Single substitutions in a minibinder against SecB

The target is the protein-export chaperone SecB from Enterobacteriaceae.

Target sequence: MHLKLKDNKVDELLITKTQEETELVNRINFTYSSHPVAECDTDFFVKFDFTLTSDRGFKFKLLHDFIFECDEPLDESFWKGSFHKINAPAIAYPYLRAFVSTVLLNAGLESVTLPSINFVEMAKKMDSESEN

Starting minibinder: QTIILTPGELEKTISGGLIRLKGPMSYVIIPDPDDTSPYEPEVLSASVEIIIDEKTKQVLETTVNLEPRRKLKPQ

A model of the two together, with the target as the first chain:
Amino acid sequence: MHLKLKDNKVDELLITKTQEETELVNRINFTYSSHPVAECDTDFFVKFDFTLTSDRGFKFKLLHDFIFECDEPLDESFWKGSFHKINAPAIAYPYLRAFVSTVLLNAGLESVTLPSINFVEMAKKMDSESEN
Amino acid sequence: QTIILTPGELEKTISGGLIRLKGPMSYVIIPDPDDTSPYEPEVLSASVEIIIDEKTKQVLETTVNLEPRRKLKPQ
Repeated sequence: MHLKLKDNKVDELLITKTQEETELVNRINFTYSSHPVAECDTDFFVKFDFTLTSDRGFKFKLLHDFIFECDEPLDESFWKGSFHKINAPAIAYPYLRAFVSTVLLNAGLESVTLPSINFVEMAKKMDSESEN
Repeated sequence: QTIILTPGELEKTISGGLIRLKGPMSYVIIPDPDDTSPYEPEVLSASVEIIIDEKTKQVLETTVNLEPRRKLKPQ
């Protein structure tokens, strides 16, 4: 099974000034979810709900969809598997990073270097039941 | 330079129907091969908290805190 990043679309983008004077670090909040594409049995999308709270007094909120195409129809075994939970978000996140950096630059806001995240290791930590 | 954050040992707490996994992020810095500057910033540090619904096991939120940038004094 091969996944191809087919497209991406911004669903919501909001930048606001904040007066949260106690923010001492840059903070990234995110979650993501996978969804089938209506009337297309080879496509799915990953939606990131991403927020950057900058220690420079702004908040950047982004809902960003990443559309993937698979080389075979998506069935129950796909949805029970890890491709949509790990591989797809790992492929999408660098594009989200680049987009955020580009918007900050063009908005005249102080850029925050967003790190890459190891989604495989994140998933492993969640599956291990936190050292039970 | 490229920084890849990997979760380290996470501490688990359960409260209010939530599982909270919290701990440091370890990192790998992939240097630019031509970067020989005598003044480099200190290694970045970060932490993560993952909030999971105890019943459904769904991840509700992931928070990554990046340590504030600090200007290091030249030697």

Every structure and every change in binding described here comes from computation, not from measurement.

The first candidate carries Leu21→Lys in the binder's third strand. The starting design has no reliable placement on SecB, so no contacts can be assigned to the leucine. The predicted result is a loss of affinity. The lysine variant cannot be placed either, which leaves the loss unexplained.

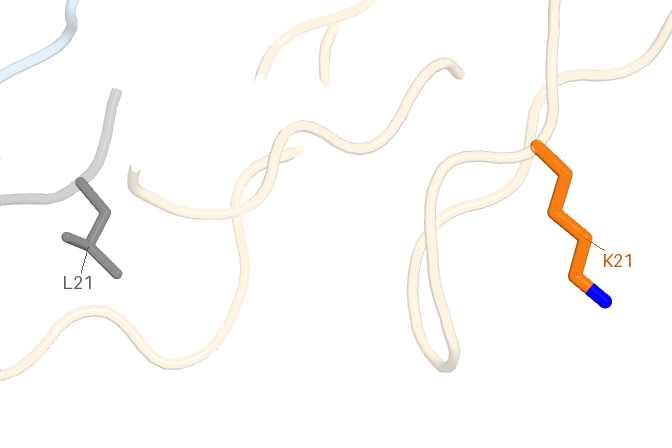
Leu21→Lys, with the old side chain gray and the new one orange; target residues, blue in the close-ups, are too distant to be drawn here. Dashes in these pictures mark polar contacts in a single prediction; the description keeps to bonds found in a majority of the models.

The starting sequence remains the working design, and the next candidate makes Leu5→Arg in its first strand, where the leucine has no known partner. With this substitution, predicted affinity slips. A long, charged side chain replaces a hydrophobic one, but no dependable complex emerges to show why that matters.

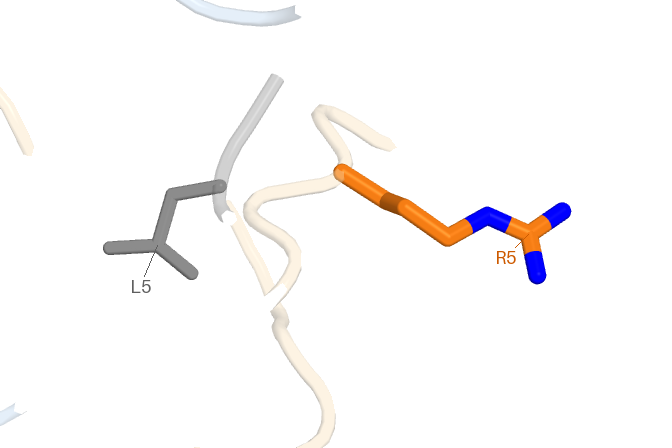
Leu5→Arg, with no target residue near enough to draw.

Leu66→Arg makes the same exchange in the binder's fifth strand, again with the old contacts unknown. There is reason to expect that it makes binding weaker. The arginine's position against the target is also uncertain, and the substitution is dropped.

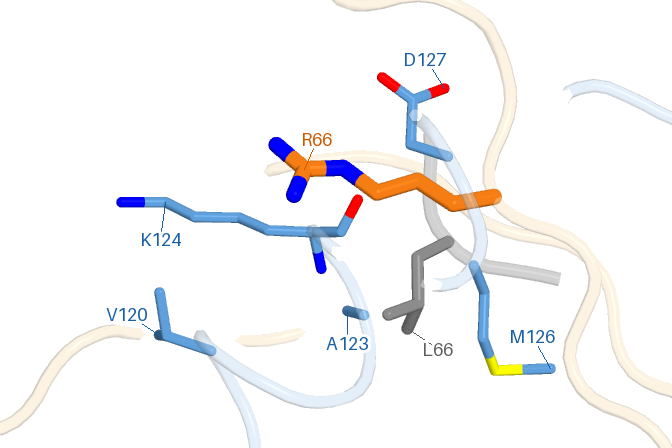
Leu66→Arg, with target residues Val120, Ala123, Lys124, Met126 and Asp127.

Thr6→Leu replaces a small polar residue of the binder's first strand, whose partners are undefined, with a larger nonpolar one. As modeled, it appears to impair binding. The binder still has no settled orientation, so the effect cannot be traced to a contact.

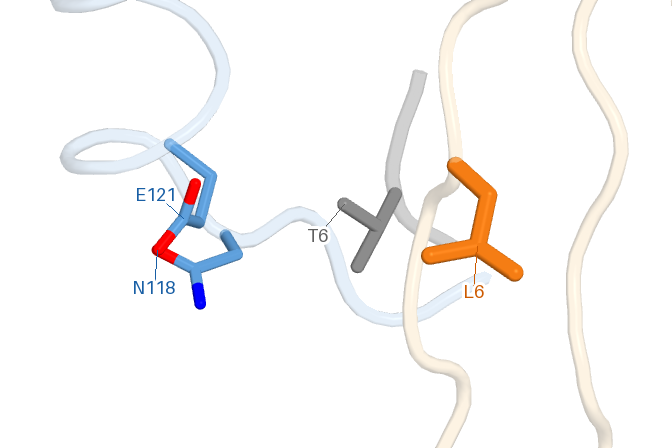
Thr6→Leu, with target residues Asn118 and Glu121.

One position along, Pro7→Trp exchanges a rigid proline, likewise without established contacts, for a bulky aromatic residue. The prediction is that this weakens binding. Both size and backbone freedom change, and without a trustworthy complex neither can be blamed.

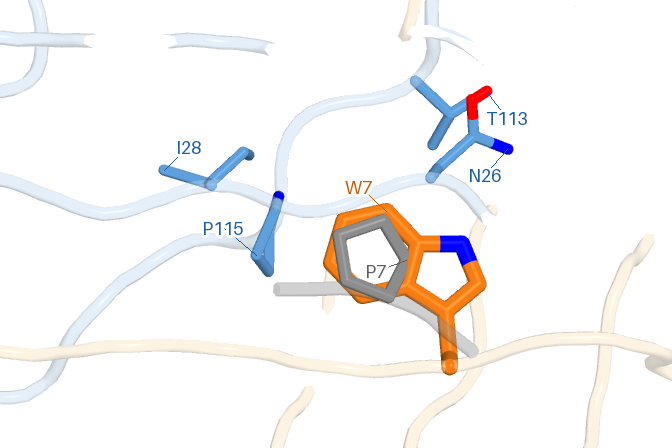
Pro7→Trp, with target residues Asn26, Ile28, Thr113 and Pro115.

Val64→Thr puts a hydroxyl in place of a methyl group in the binder's fifth strand. What the valine touches in the working design is unknown. This candidate gives a predicted loss of affinity. The two residues have similar shapes, so the position may prefer a nonpolar one, though no reliable contacts support that inference.

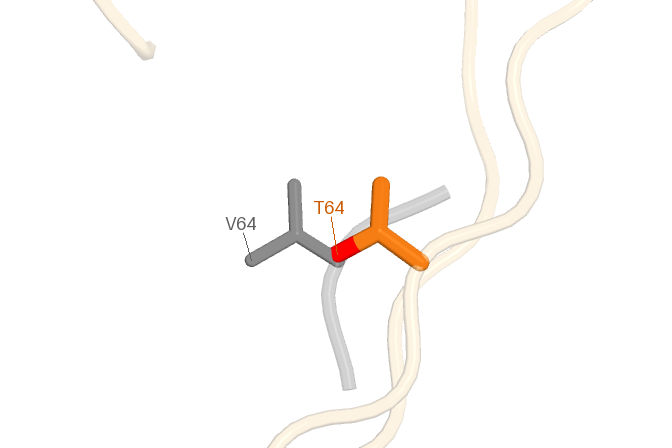
Val64→Thr, with no target residue close enough to be shown.

Lys12→Ala trims a charged side chain with no assigned partner from the binder's second strand. Where this substitution is made, computed affinity falls. The docking stays too uncertain to supply a reason, and the working design is still the starting sequence.

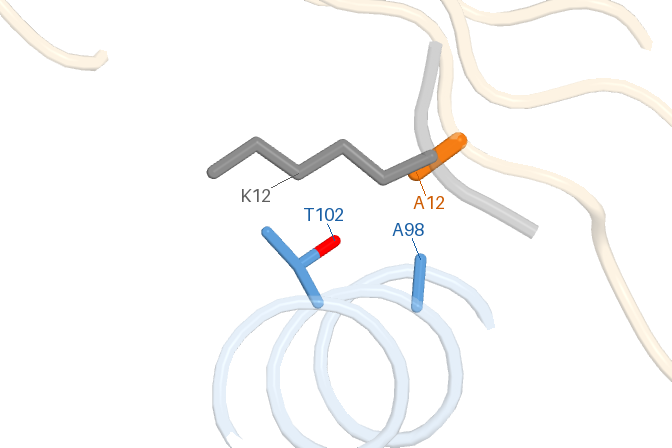
Lys12→Ala, with target residues Ala98 and Thr102.

Leu66→Met returns to the binder's fifth strand, replacing the leucine of unknown contacts with an unbranched hydrophobic residue. There is reason to expect much stronger binding. The binder now takes a well-defined position: Met66 forms a backbone-to-backbone hydrogen bond with target Ile28 and rests against target Ile28 and Pro115.

Such backbone bonding is how neighboring strands pair in a sheet. Flexible methionine may fit this nonpolar spot better than branched leucine does, without bringing the charge that arginine carries. Because the earlier placement is uncertain, the local fit may be only part of the explanation. Met66 enters the working design.

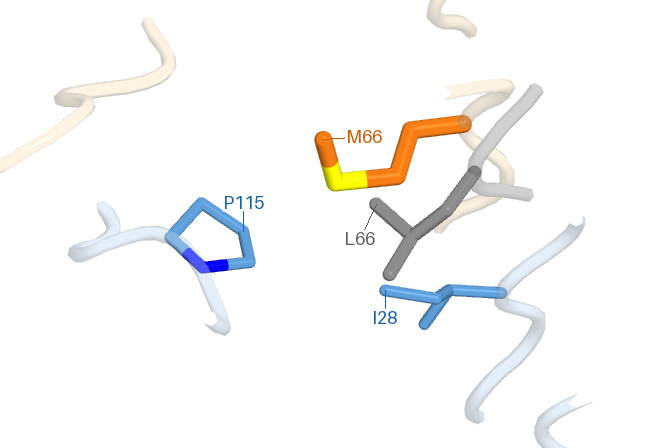
Leu66→Met, with target residues Ile28 and Pro115.

Next door, Asn65→Asp alters a binder residue that lies against target Asn29 and hydrogen-bonds to it. In the model, the substitution appears to enhance binding. Asp65 keeps both interactions and adds a salt bridge to target Arg27. Aspartate has nearly the shape of asparagine, so the gain probably comes from adding a complementary charge without disturbing the fit. Asp65 is carried forward with Met66.

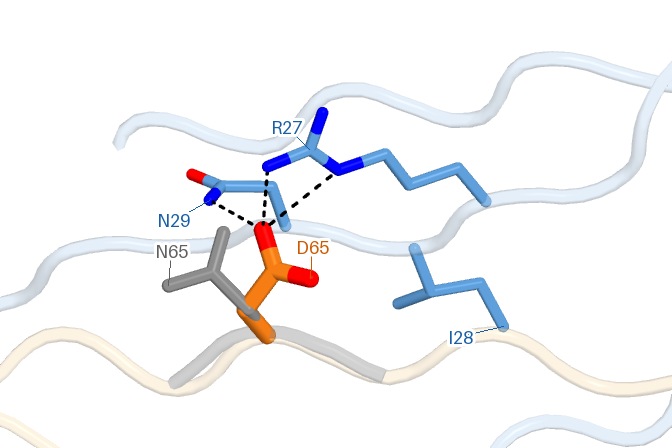
Asn65→Asp, with target residues Arg27, Ile28 and Asn29.

Leu60→Ile sits earlier in the same binder strand, where the leucine only grazes target Ser33. The expectation is that it weakens binding greatly. Ile60 makes a hydrogen bond involving the backbone with target Thr31, while binder Val59 loses its packing against target Lys85. Branching closer to the backbone may shift this end of the strand, although these few changes hardly account for so large a loss. Leu60 stays.

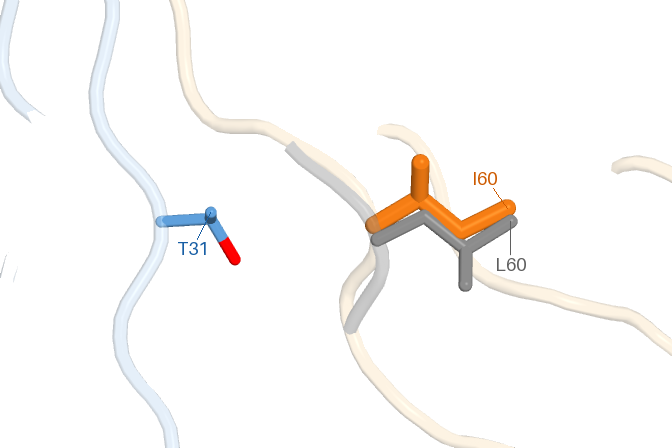
Leu60→Ile, with target residue Thr31.

Thr63→Gln lengthens a side chain in the binder's fifth strand that hydrogen-bonds to target Thr31. The predicted result is a large loss of affinity. Gln63 reaches instead to target Arg27 and Asn29, touching both and hydrogen-bonding to the latter. Meanwhile, binder Asp65 stops packing against that asparagine, and binder Gln58 loses contact with target Trp79. The glutamine seems to give up a well-placed bond and intrude on its neighbor's partners, so its new contacts are a poor trade. Thr63 is retained.

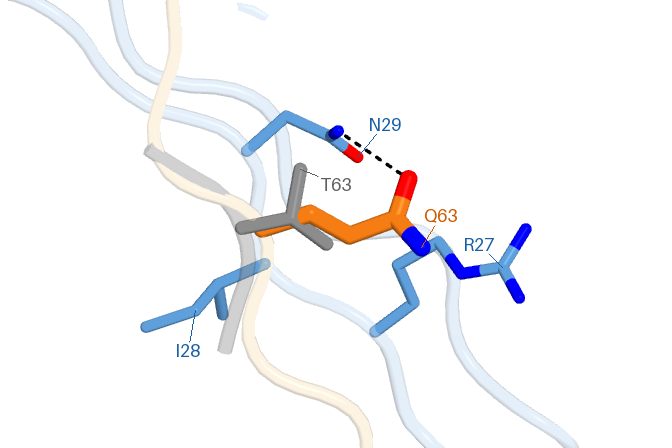
Thr63→Gln, with target residues Arg27, Ile28 and Asn29.

Leu5→Ile revisits the binder's first strand. In the working design, Leu5 nestles against target Pro115 and Ile117, and its backbone pairs with those of target Ser116 and Asn118. With isoleucine there, predicted affinity drops sharply. The binder can no longer be placed with confidence, so there are no new contacts to inspect. Since both residues are hydrophobic and arginine also fares worse here, the site probably depends on leucine's particular shape. The leucine is kept.

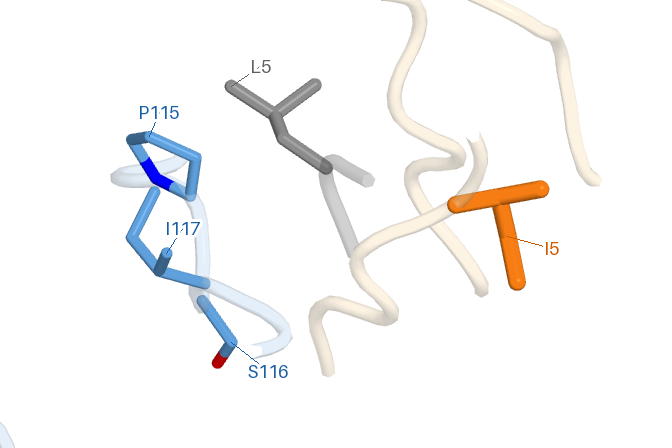
Leu5→Ile, with target residues Pro115, Ser116 and Ile117.

Glu67→Asp shortens an acidic side chain in the binder's fifth strand that just brushes target Asn26. Weaker binding is to be expected from this candidate. Asp67 touches the same residue just as lightly, while binder Met66 gains packing against target Ile28, and binder Pro68 against target Arg27 and Ile28. These contacts do not explain the loss, and the working design keeps Glu67.

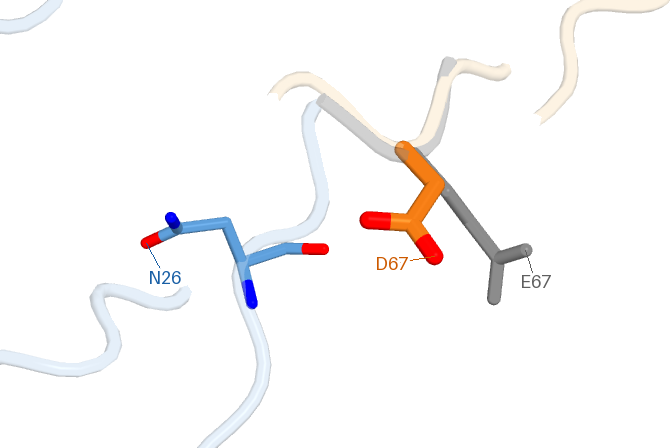
Glu67→Asp, with target residue Asn26.

Pro68→Thr changes the next binder residue, a proline that leans on target Asn26. The modeled substitution appears to improve binding. Thr68 makes a backbone-to-backbone hydrogen bond with that asparagine. Binder Glu67 now lies against target Val25 and Arg27, and binder Leu44 also meets Val25, although binder Ile3 loses its packing with target Pro115.

Proline lacks an amide hydrogen and restricts the backbone, whereas threonine is well suited to strands. The likely benefit is that the pairing with the target can run farther. Thr68 joins the working design.

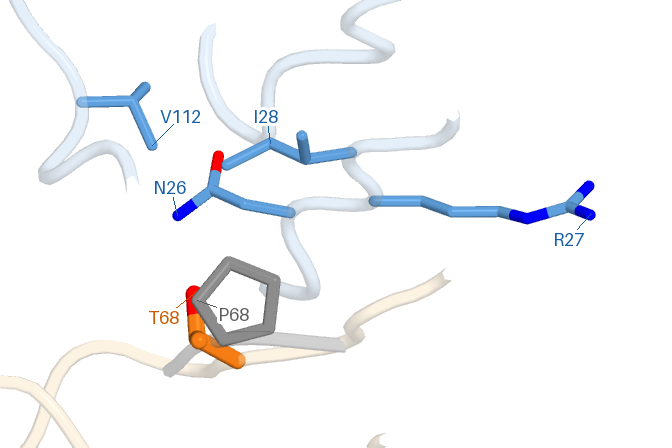
Pro68→Thr, with target residues Asn26, Arg27, Ile28 and Val112.

Ile50→Val removes one carbon from a residue in the binder's fourth strand that touches target Met126. The prediction is that binding is essentially unchanged. Val50 still reaches the methionine. Binder Glu9 gains a salt bridge to target Lys125 as binder Gly8 loses its hydrogen bond to that lysine. Also lost are the salt bridge from binder Lys12 to target Glu129 and the packing of binder Val59 against target Met126. These shifts may offset one another or simply matter little. With no clear gain, Ile50 stays.

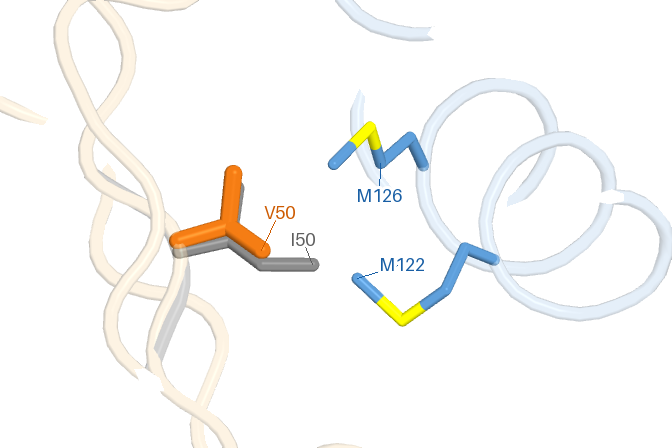
Ile50→Val, with target residues Met122 and Met126.

Lys12→Glu reverses the charge of a binder residue that, in the working design, lies along target Glu129 and forms a salt bridge with it. Predicted affinity comes out about level. Glu12 now puts a negative charge near the target's glutamate, apparently at little cost. This pair may be exposed to water, which would screen attraction and repulsion alike. The substitution is not adopted.

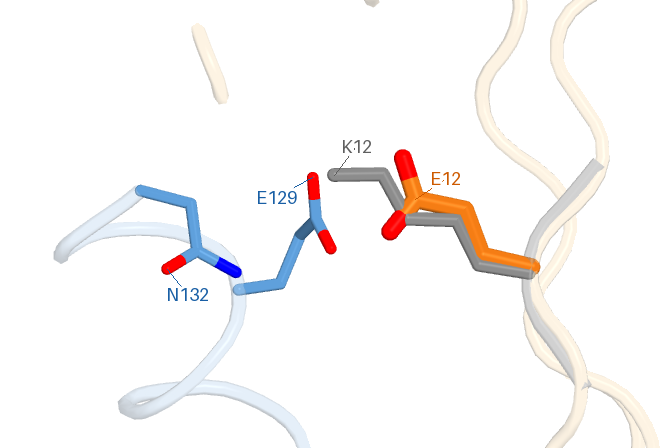
Lys12→Glu, with target residues Glu129 and Asn132.

Arg70→Leu replaces an arginine in the binder's fifth strand that forms salt bridges with target loop residues Asp55 and Glu110, while sitting near the positive charge of target Arg56. Where this substitution is made, computed affinity is roughly preserved. Leu70 has neither salt bridge and only skims Arg56. Relief of the repulsion may balance the lost attraction, or these charges may contribute little to begin with. Arg70 remains.

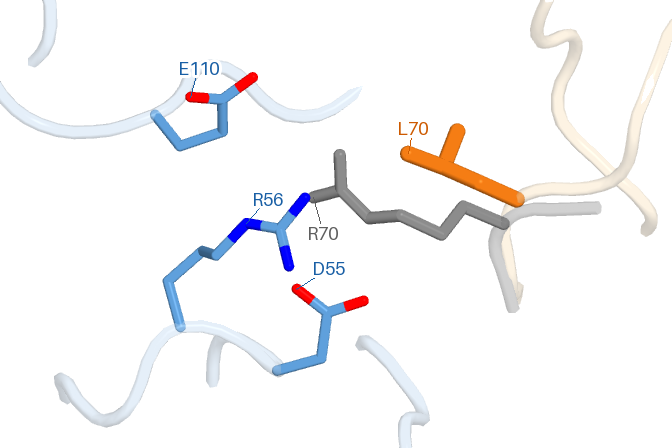
Arg70→Leu, with target residues Asp55, Arg56 and Glu110.

The best design overall combines Leu66→Met, Asn65→Asp and Pro68→Thr. It has a confidently modeled interface and is predicted to bind far better than the starting design.

Final sequence: QTIILTPGELEKTISGGLIRLKGPMSYVIIPDPDDTSPYEPEVLSASVEIIIDEKTKQVLETTVDMETRRKLKPQ

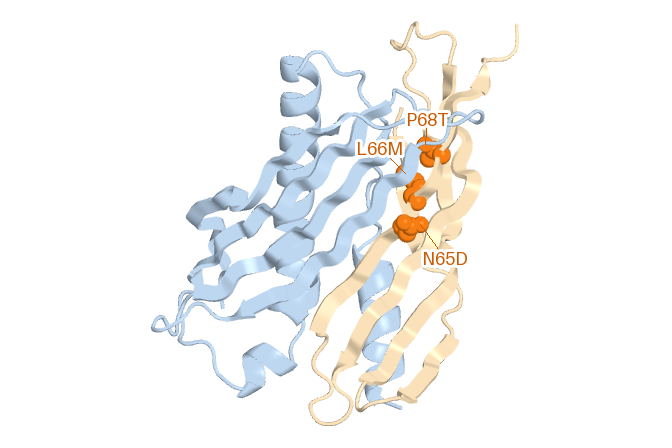
The whole final complex, with the target pale blue, the binder pale orange and the side chains that differ from the start shown as orange spheres.

The predictions favor a binder that pairs its backbone with the SecB strand running from Asn26 to Tyr32. Binder Thr62, Val64, Met66 and Thr68 bond to target Tyr32, Phe30, Ile28 and Asn26, respectively. Along this stretch, the preferred side chains are a flexible nonpolar methionine at 66 beside target Pro115, a short acid at 65 facing target Arg27 and Asn29, and a strand-forming threonine in place of proline at 68. A compact hydrogen-bonding threonine suits position 63, opposite target Thr31, and a nonpolar valine suits 64, against target Phe30 and Ile117.

A second anchor lies in the binder's first strand, where Ile3 and Leu5 bond to the backbone of the target loop around Ser116, and leucine is the favored shape at 5. By comparison, the salt bridges at binder positions 12 and 70 look dispensable in the docked design, and position 50 accepts either isoleucine or valine. The predictions argue against arginine at 5 or 66, isoleucine at 5 or 60, glutamine at 63, threonine at 64 and the shorter acid at 67. In the strands that pair with this target, even a conservative substitution can carry a large predicted cost.